Researcher: This site mixes oily side chains with polar groups and exposed backbone, so a binder has to bury the former while satisfying the latter. The target is a HigA2-like helix-turn-helix domain-containing protein from Rubrivirga.

Target sequence: MPGPTRSTGNVFEDLGFESEEAALLRVKSRLLSSLASFVAEFDTQADAAAALGVSRPRVSEIKNGHLDKFSTDNLIGLCYRAGLRVPDFDLVPAR

Starting minibinder: SREEREAMEKRIKELIVRLVRGFQETKDKNFALISINAIRIQFRKDFEKYGIGEGMRKEIFRALDVFEEMLKGYKGDDDEYLEREGRRVREVLQ

Predicted structure:
Amino acid sequence: MPGPTRSTGNVFEDLGFESEEAALLRVKSRLLSSLASFVAEFDTQADAAAALGVSRPRVSEIKNGHLDKFSTDNLIGLCYRAGLRVPDFDLVPAR
Amino acid sequence: SREEREAMEKRIKELIVRLVRGFQETKDKNFALISINAIRIQFRKDFEKYGIGEGMRKEIFRALDVFEEMLKGYKGDDDEYLEREGRRVREVLQ
Repeated sequence: MPGPTRSTGNVFEDLGFESEEAALLRVKSRLLSSLASFVAEFDTQADAAAALGVSRPRVSEIKNGHLDKFSTDNLIGLCYRAGLRVPDFDLVPAR
Repeated sequence: SREEREAMEKRIKELIVRLVRGFQETKDKNFALISINAIRIQFRKDFEKYGIGEGMRKEIFRALDVFEEMLKGYKGDDDEYLEREGRRVREVLQ
């Protein structure tokens, strides 16, 4: 029986992205995934759009995981509008 | 070269199969959808870099389309659906 499909610390490296880009994609994907979950709690895309202060097509992009349509700055701002906060964190050295 | 192209084609197919299995194990729709969108971008770069033919590009993107349909149609708690639709993705890649 197969286990998890990934064994590294960054799934995007496993998918073939360069390490710097993979690090960015990891952060963006977590932010976008949280927004997708927020949007999913609304009965209509129009209600979700009003809650985030964005257009309905923008909500569709969130629901469908189109991370290439968003900058990290956009995602952080949208999370803030959704009542989600990026916590403090420490960086760790690479080896 | 032909050997590099064929190795890349095989790696791309294996990645797609691995992502399907990952979804079957975790049921994490959001992550799977995000991953599909990310790898479409990377695969276009790989197609150009390795000279992957139009027929193969079509098969690869078709498999991702079928996988995306699988994700959007999954309503939860349906192992038969997961197995059937996962098989559909693999069949496109054959």

Modeller: All the structures and binding effects we discuss are inferred by computation, not observed in experiments.

Researcher: What does Ile34→Tyr do, in the binder's second helix?

Modeller: It is predicted to weaken binding greatly. Ile34 nestles among target Ser29, Leu32, Ser33, Gly65 and Leu67, whereas the tyrosine variant cannot be placed reliably. Its ring is probably too large for that hollow.

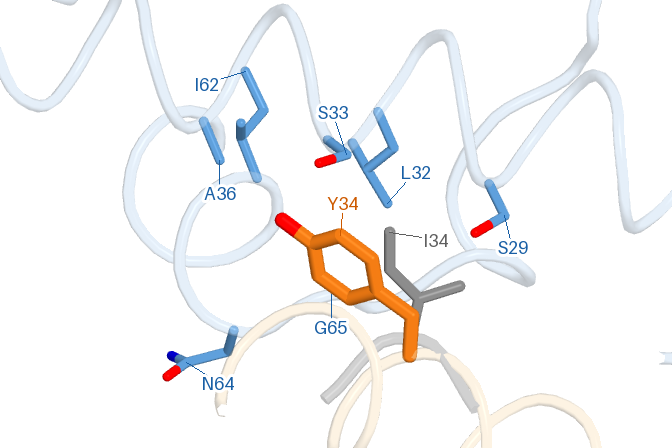
Ile34→Tyr near target Ser29, Leu32, Ser33 and Gly65, with the old side chain gray, the new one orange and target residues blue. Throughout, dashed lines are the polar contacts of just the one model drawn; a bond that most other predictions lack is treated as absent in the text.

Researcher: And Ile34→Ala, with Gly22→Asn in the first helix?

Modeller: The pair is computed to be unfavorable, and its binding geometry is uncertain. Gly22 has no stable contact to lose, while alanine may underfill Ile34's hollow, but the effects aren't separated.

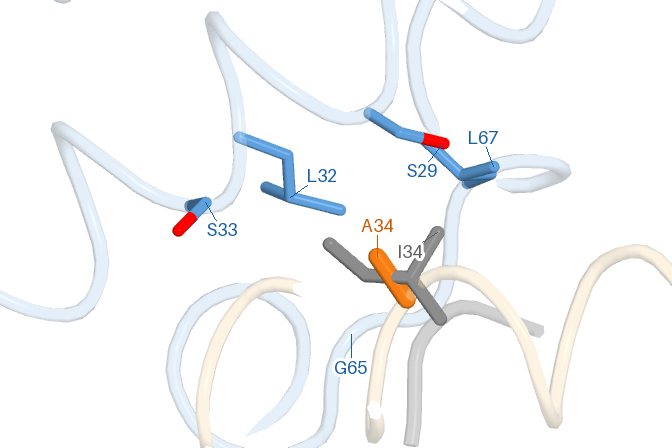
Ile34→Ala among target Ser29, Leu32, Ser33, Gly65 and Leu67.

Researcher: What about Arg18→Met in the first helix and Lys45→Arg in the second?

Modeller: Predicted affinity is higher, and this becomes the parent. Arg18 only grazes target Asp14, whereas methionine lies against target Asp14 and Leu15. Arg45 turns lysine's marginal contact with target Glu21 into a salt bridge. Either or both could help.

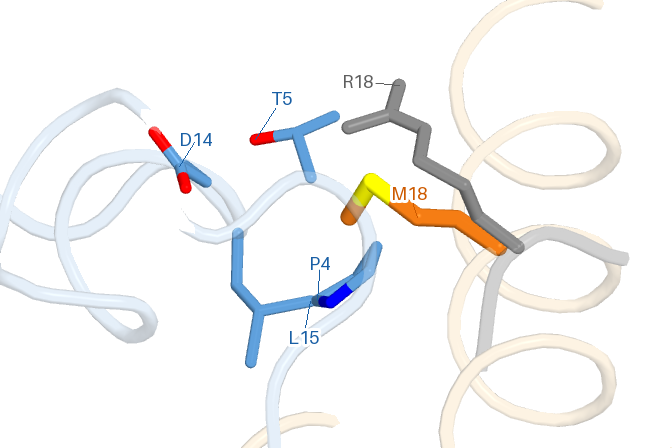
Arg18→Met beside target Asp14 and Leu15.

Researcher: Does reversing a first-helix charge with Arg21→Glu matter?

Modeller: Predicted affinity is essentially unchanged, so the parent stays. Neither side chain consistently reaches the target.

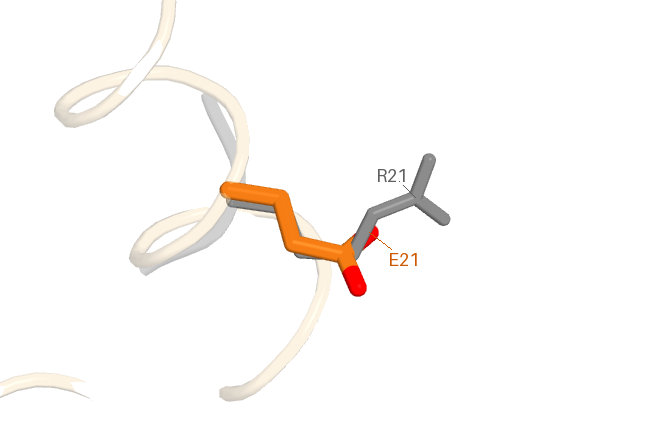
Arg21→Glu, with no target residue close enough to show.

Researcher: How do Arg11→Ser, in the first helix, and Asp28→Val, in the following loop, fare together?

Modeller: They underperform badly in silico. Arg11 brushes target Gly16 and Asp28 brushes target Pro2, and neither replacement holds a contact. The binder shifts, its Leu19 leaving target Leu15 and its Asn37 losing a hydrogen bond to target His66, despite gains elsewhere. Neither edit can be blamed alone.

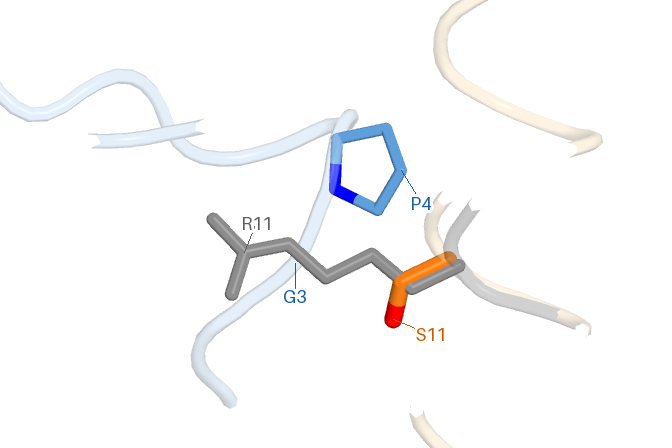
Arg11→Ser near target Gly3 and Pro4, with the parent overlaid on the new pose.

Researcher: Suppose Asp28→Glu accompanies Leu33→Lys in the second helix?

Modeller: That is predicted to weaken binding. Glu28 loses the faint touch on target Pro2. Lys33 keeps leucine's contact with target Asn64 and adds a hydrogen bond to the target's Lys63 backbone, so an extra bond guarantees nothing.

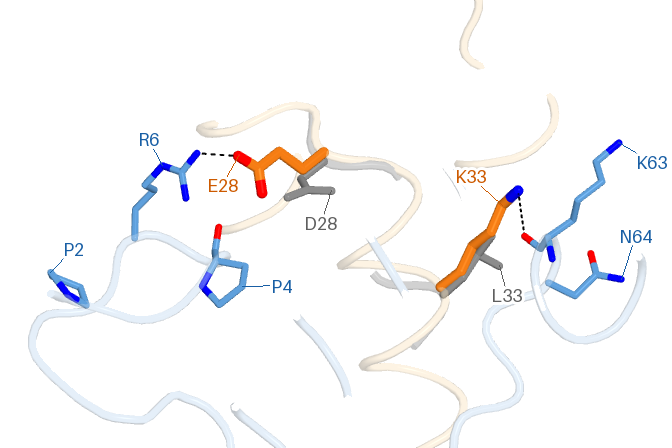
Leu33→Lys and Asp28→Glu with target Pro2, Lys63 and Asn64.

Researcher: What of Asn30→His with Ile39→Phe, both in the second helix?

Modeller: Predicted affinity is lower. His30 trades asparagine's hydrogen bond to target Ser37 for bonds to target Ser33 and the Ile62 backbone. Phe39, like isoleucine, meets target Leu15. Binder Ile34 and Asn37 lose some packing, perhaps because one or both rings crowd the helix.

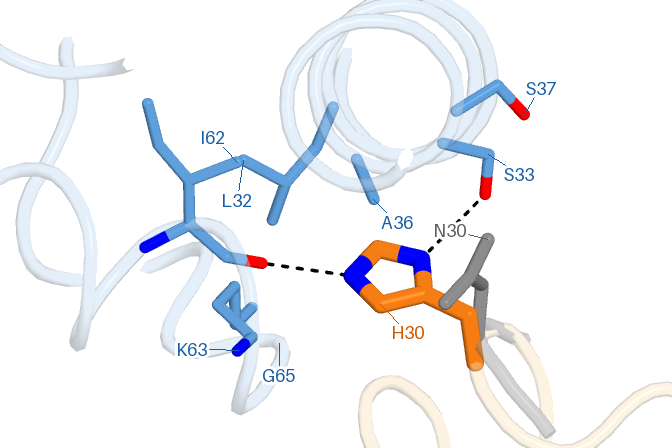
Asn30→His near target Ser33, Ala36, Ser37 and Ile62.

Researcher: And Gly22→Leu in the first helix?

Modeller: It is computed to be neutral and isn't kept. Glycine skims target Pro4, while leucine rests on target Val11, a hydrophobic contact that apparently adds little.

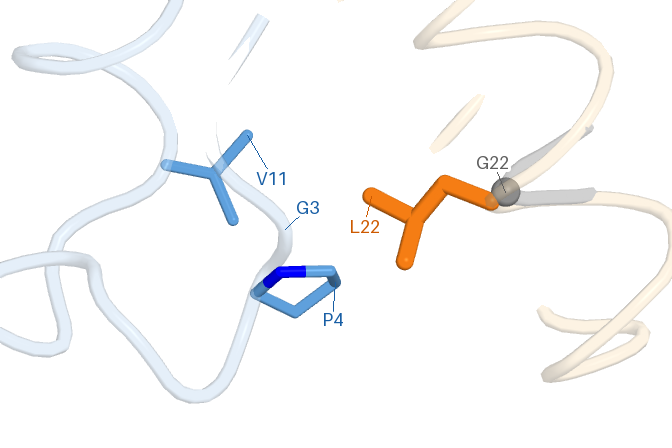
Gly22→Leu beside target Gly3, Pro4 and Val11.

Researcher: What does Leu71→Val do in the third helix?

Modeller: It outperforms the parent in silico and is carried forward. Neither residue has a lasting target contact, but binder Asn30 regains a hydrogen bond to the target's Ser33 backbone, lost when Met18 and Arg45 came in. An indirect adjustment of helix packing is plausible.

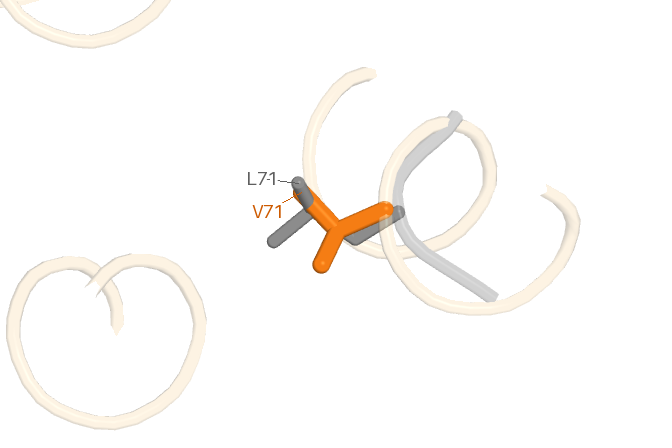
Leu71→Val, with no target residue within drawing distance.

Researcher: How about Ala38→Trp and Ile39→Trp, neighbors in the second helix?

Modeller: Together they are computed to be strongly unfavorable. Ala38 sits against target Phe12 and Phe17, and Trp38 exchanges the latter for target Leu25. Trp39 keeps target Leu15 and adds Phe17. The binder moves and loses hydrogen bonds to the target backbone at Asp14 and Gly65, suggesting too much bulk.

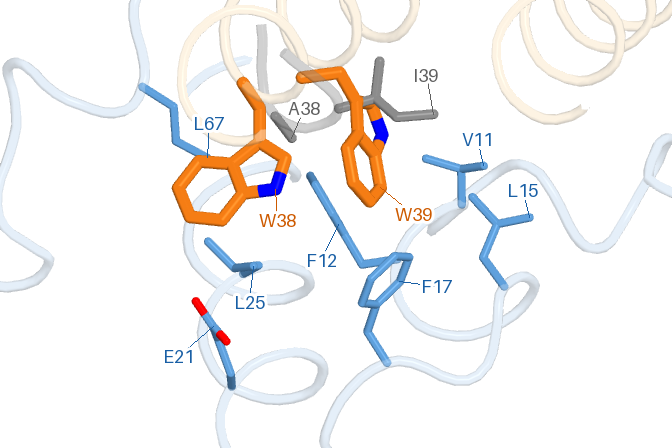
Ala38→Trp and Ile39→Trp among target Phe12, Leu15, Phe17 and Leu25.

Researcher: And Arg21→Glu on the parent carrying Val71?

Modeller: The variant is level with that parent in silico, so arginine stays. Position 21 still doesn't engage the target with either charge.

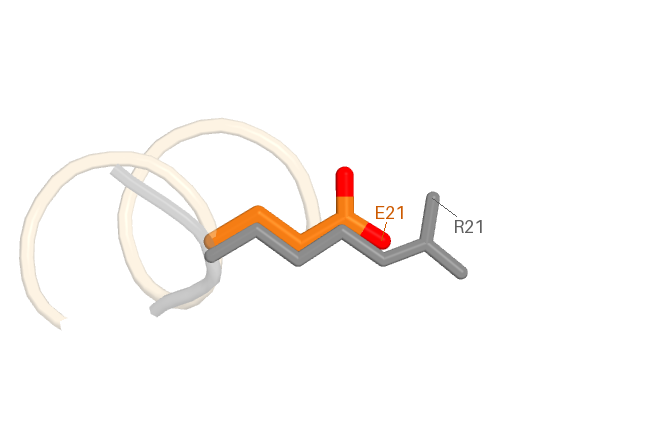
Arg21→Glu, with no target residue near enough to appear.

Researcher: What happens with Ala38→Trp alone?

Modeller: Predicted affinity is much lower. Tryptophan keeps target Phe12 and Phe17 and adds Leu25 and Asp68, but the binder is displaced. Its Arg11 loses a hydrogen bond to target Asp14, and its Asn37 loses those to target Gly65 and His66. Alanine probably lets the helix sit close enough for these bonds.

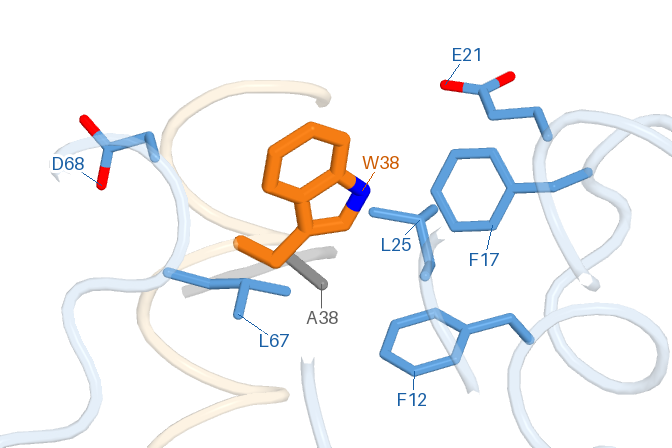
Ala38→Trp with target Phe12, Phe17, Leu25 and Asp68.

Researcher: What about Arg62→Lys in the third helix with Leu93→Ile in the fourth?

Modeller: No appreciable change in binding is predicted, and neither is retained. Both edits preserve side-chain character at positions without persistent target contacts.

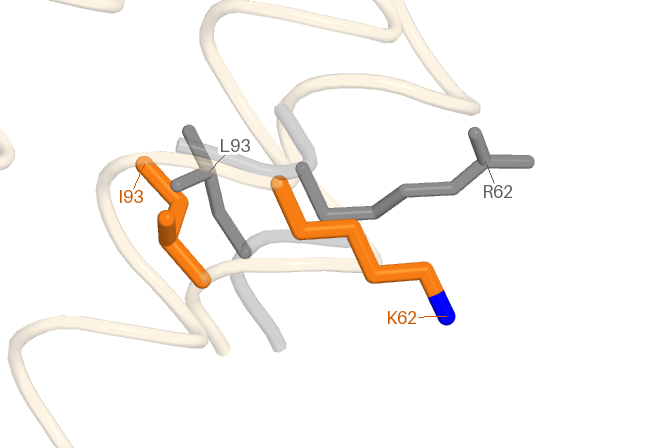
Arg62→Lys and Leu93→Ile, with no target residue close enough to draw.

Researcher: How does Leu33→Arg compare with the parent?

Modeller: It underperforms in silico. Both residues lean on target Asn64, so the contacts don't explain the difference.

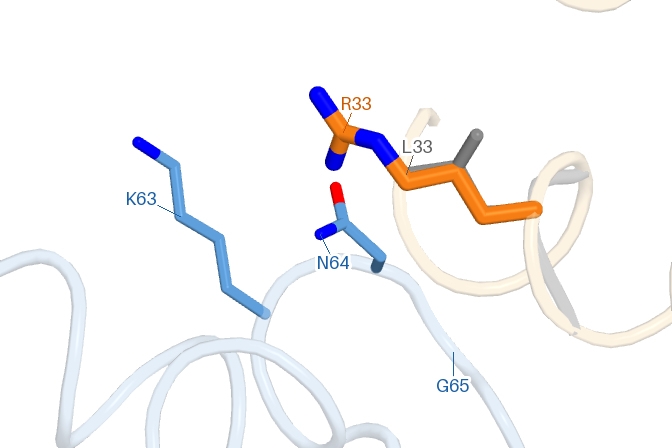
Leu33→Arg beside target Lys63, Asn64 and Gly65.

Researcher: And Asn30→Phe?

Modeller: This edit is predicted to weaken binding sharply. Asparagine hydrogen-bonds to target Ser37 and the Ser33 backbone. Phenylalanine spreads onto target Leu32 and Gly65 but can make neither bond, and binder Ile34 slips off target Ser33. Broader packing seems a poor substitute for matched polar groups.

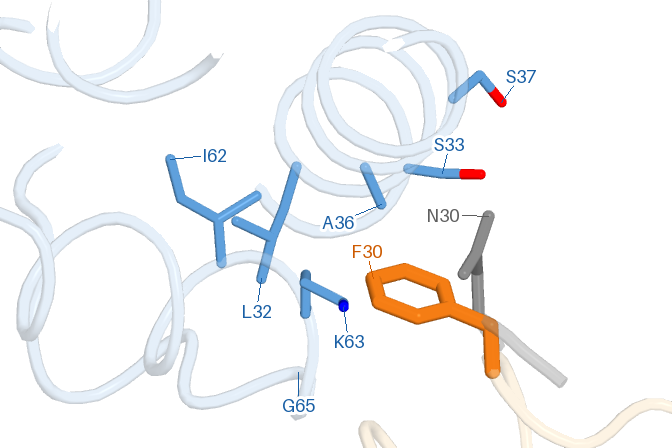
Asn30→Phe near target Leu32, Ser33, Ser37 and Gly65.

Researcher: What does Leu33→Val do?

Modeller: It is computed to be unfavorable, although valine still touches target Asn64. Since the lysine and arginine variants also fall behind, leucine's particular shape and nonpolar reach may matter.

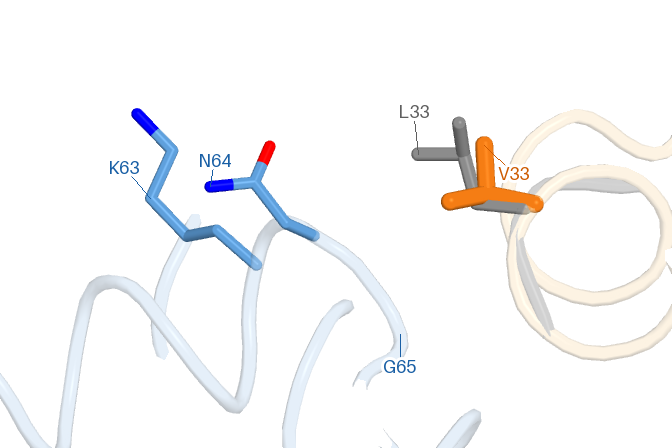
Leu33→Val next to target Lys63, Asn64 and Gly65.

Researcher: And Ile39→Ala?

Modeller: It is predicted to strengthen binding greatly, and the variant becomes the parent. Alanine retains the contact with target Leu15, while binder Phe43 now reaches that leucine and binder Ile41 reaches target Phe17. Removing bulk probably lets these neighbors settle onto the hydrophobic patch.

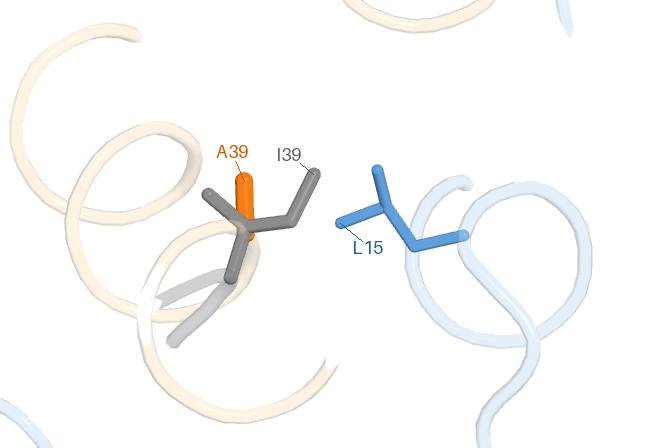
Ile39→Ala beside target Leu15.

Researcher: Which design is best overall?

Modeller: The one carrying Arg18→Met, Ile39→Ala, Lys45→Arg and Leu71→Val. It far outperforms the start in silico, with a confidently modelled interface.

Its sequence: SREEREAMEKRIKELIVMLVRGFQETKDKNFALISINAARIQFRRDFEKYGIGEGMRKEIFRALDVFEEMVKGYKGDDDEYLEREGRRVREVLQ

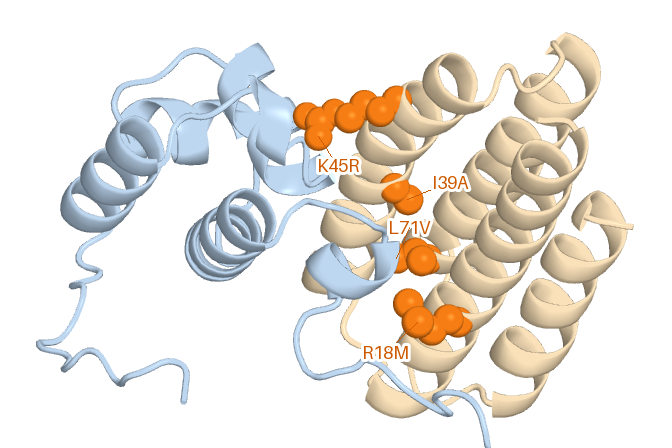
The final complex, with the target pale blue, the binder pale orange and side chains differing from the start as orange spheres.

Researcher: So what does this target want from a binder?

Modeller: The predictions favor a closely seated second helix. Small binder residues at 38 and 39 face target Phe12, Leu15 and Phe17, with binder Ile41 and Phe43 packing alongside. Isoleucine suits binder position 34, and leucine suits 33. For hydrogen bonds, binder Asn30 pairs with target Ser33 and Ser37, and binder Asn37 with target Asn64, Gly65 and His66.

Around that core, binder Met18 and Arg45 are favored as a pair, meeting target Asp14 and Glu21 respectively, and binder Arg11 bonds to the Asp14 backbone. The predictions argue against aromatic rings at binder positions 30, 34 and 38, extra bulk at 39, and arginine or valine at 33. They favor added contacts only when the helix can still sit snugly.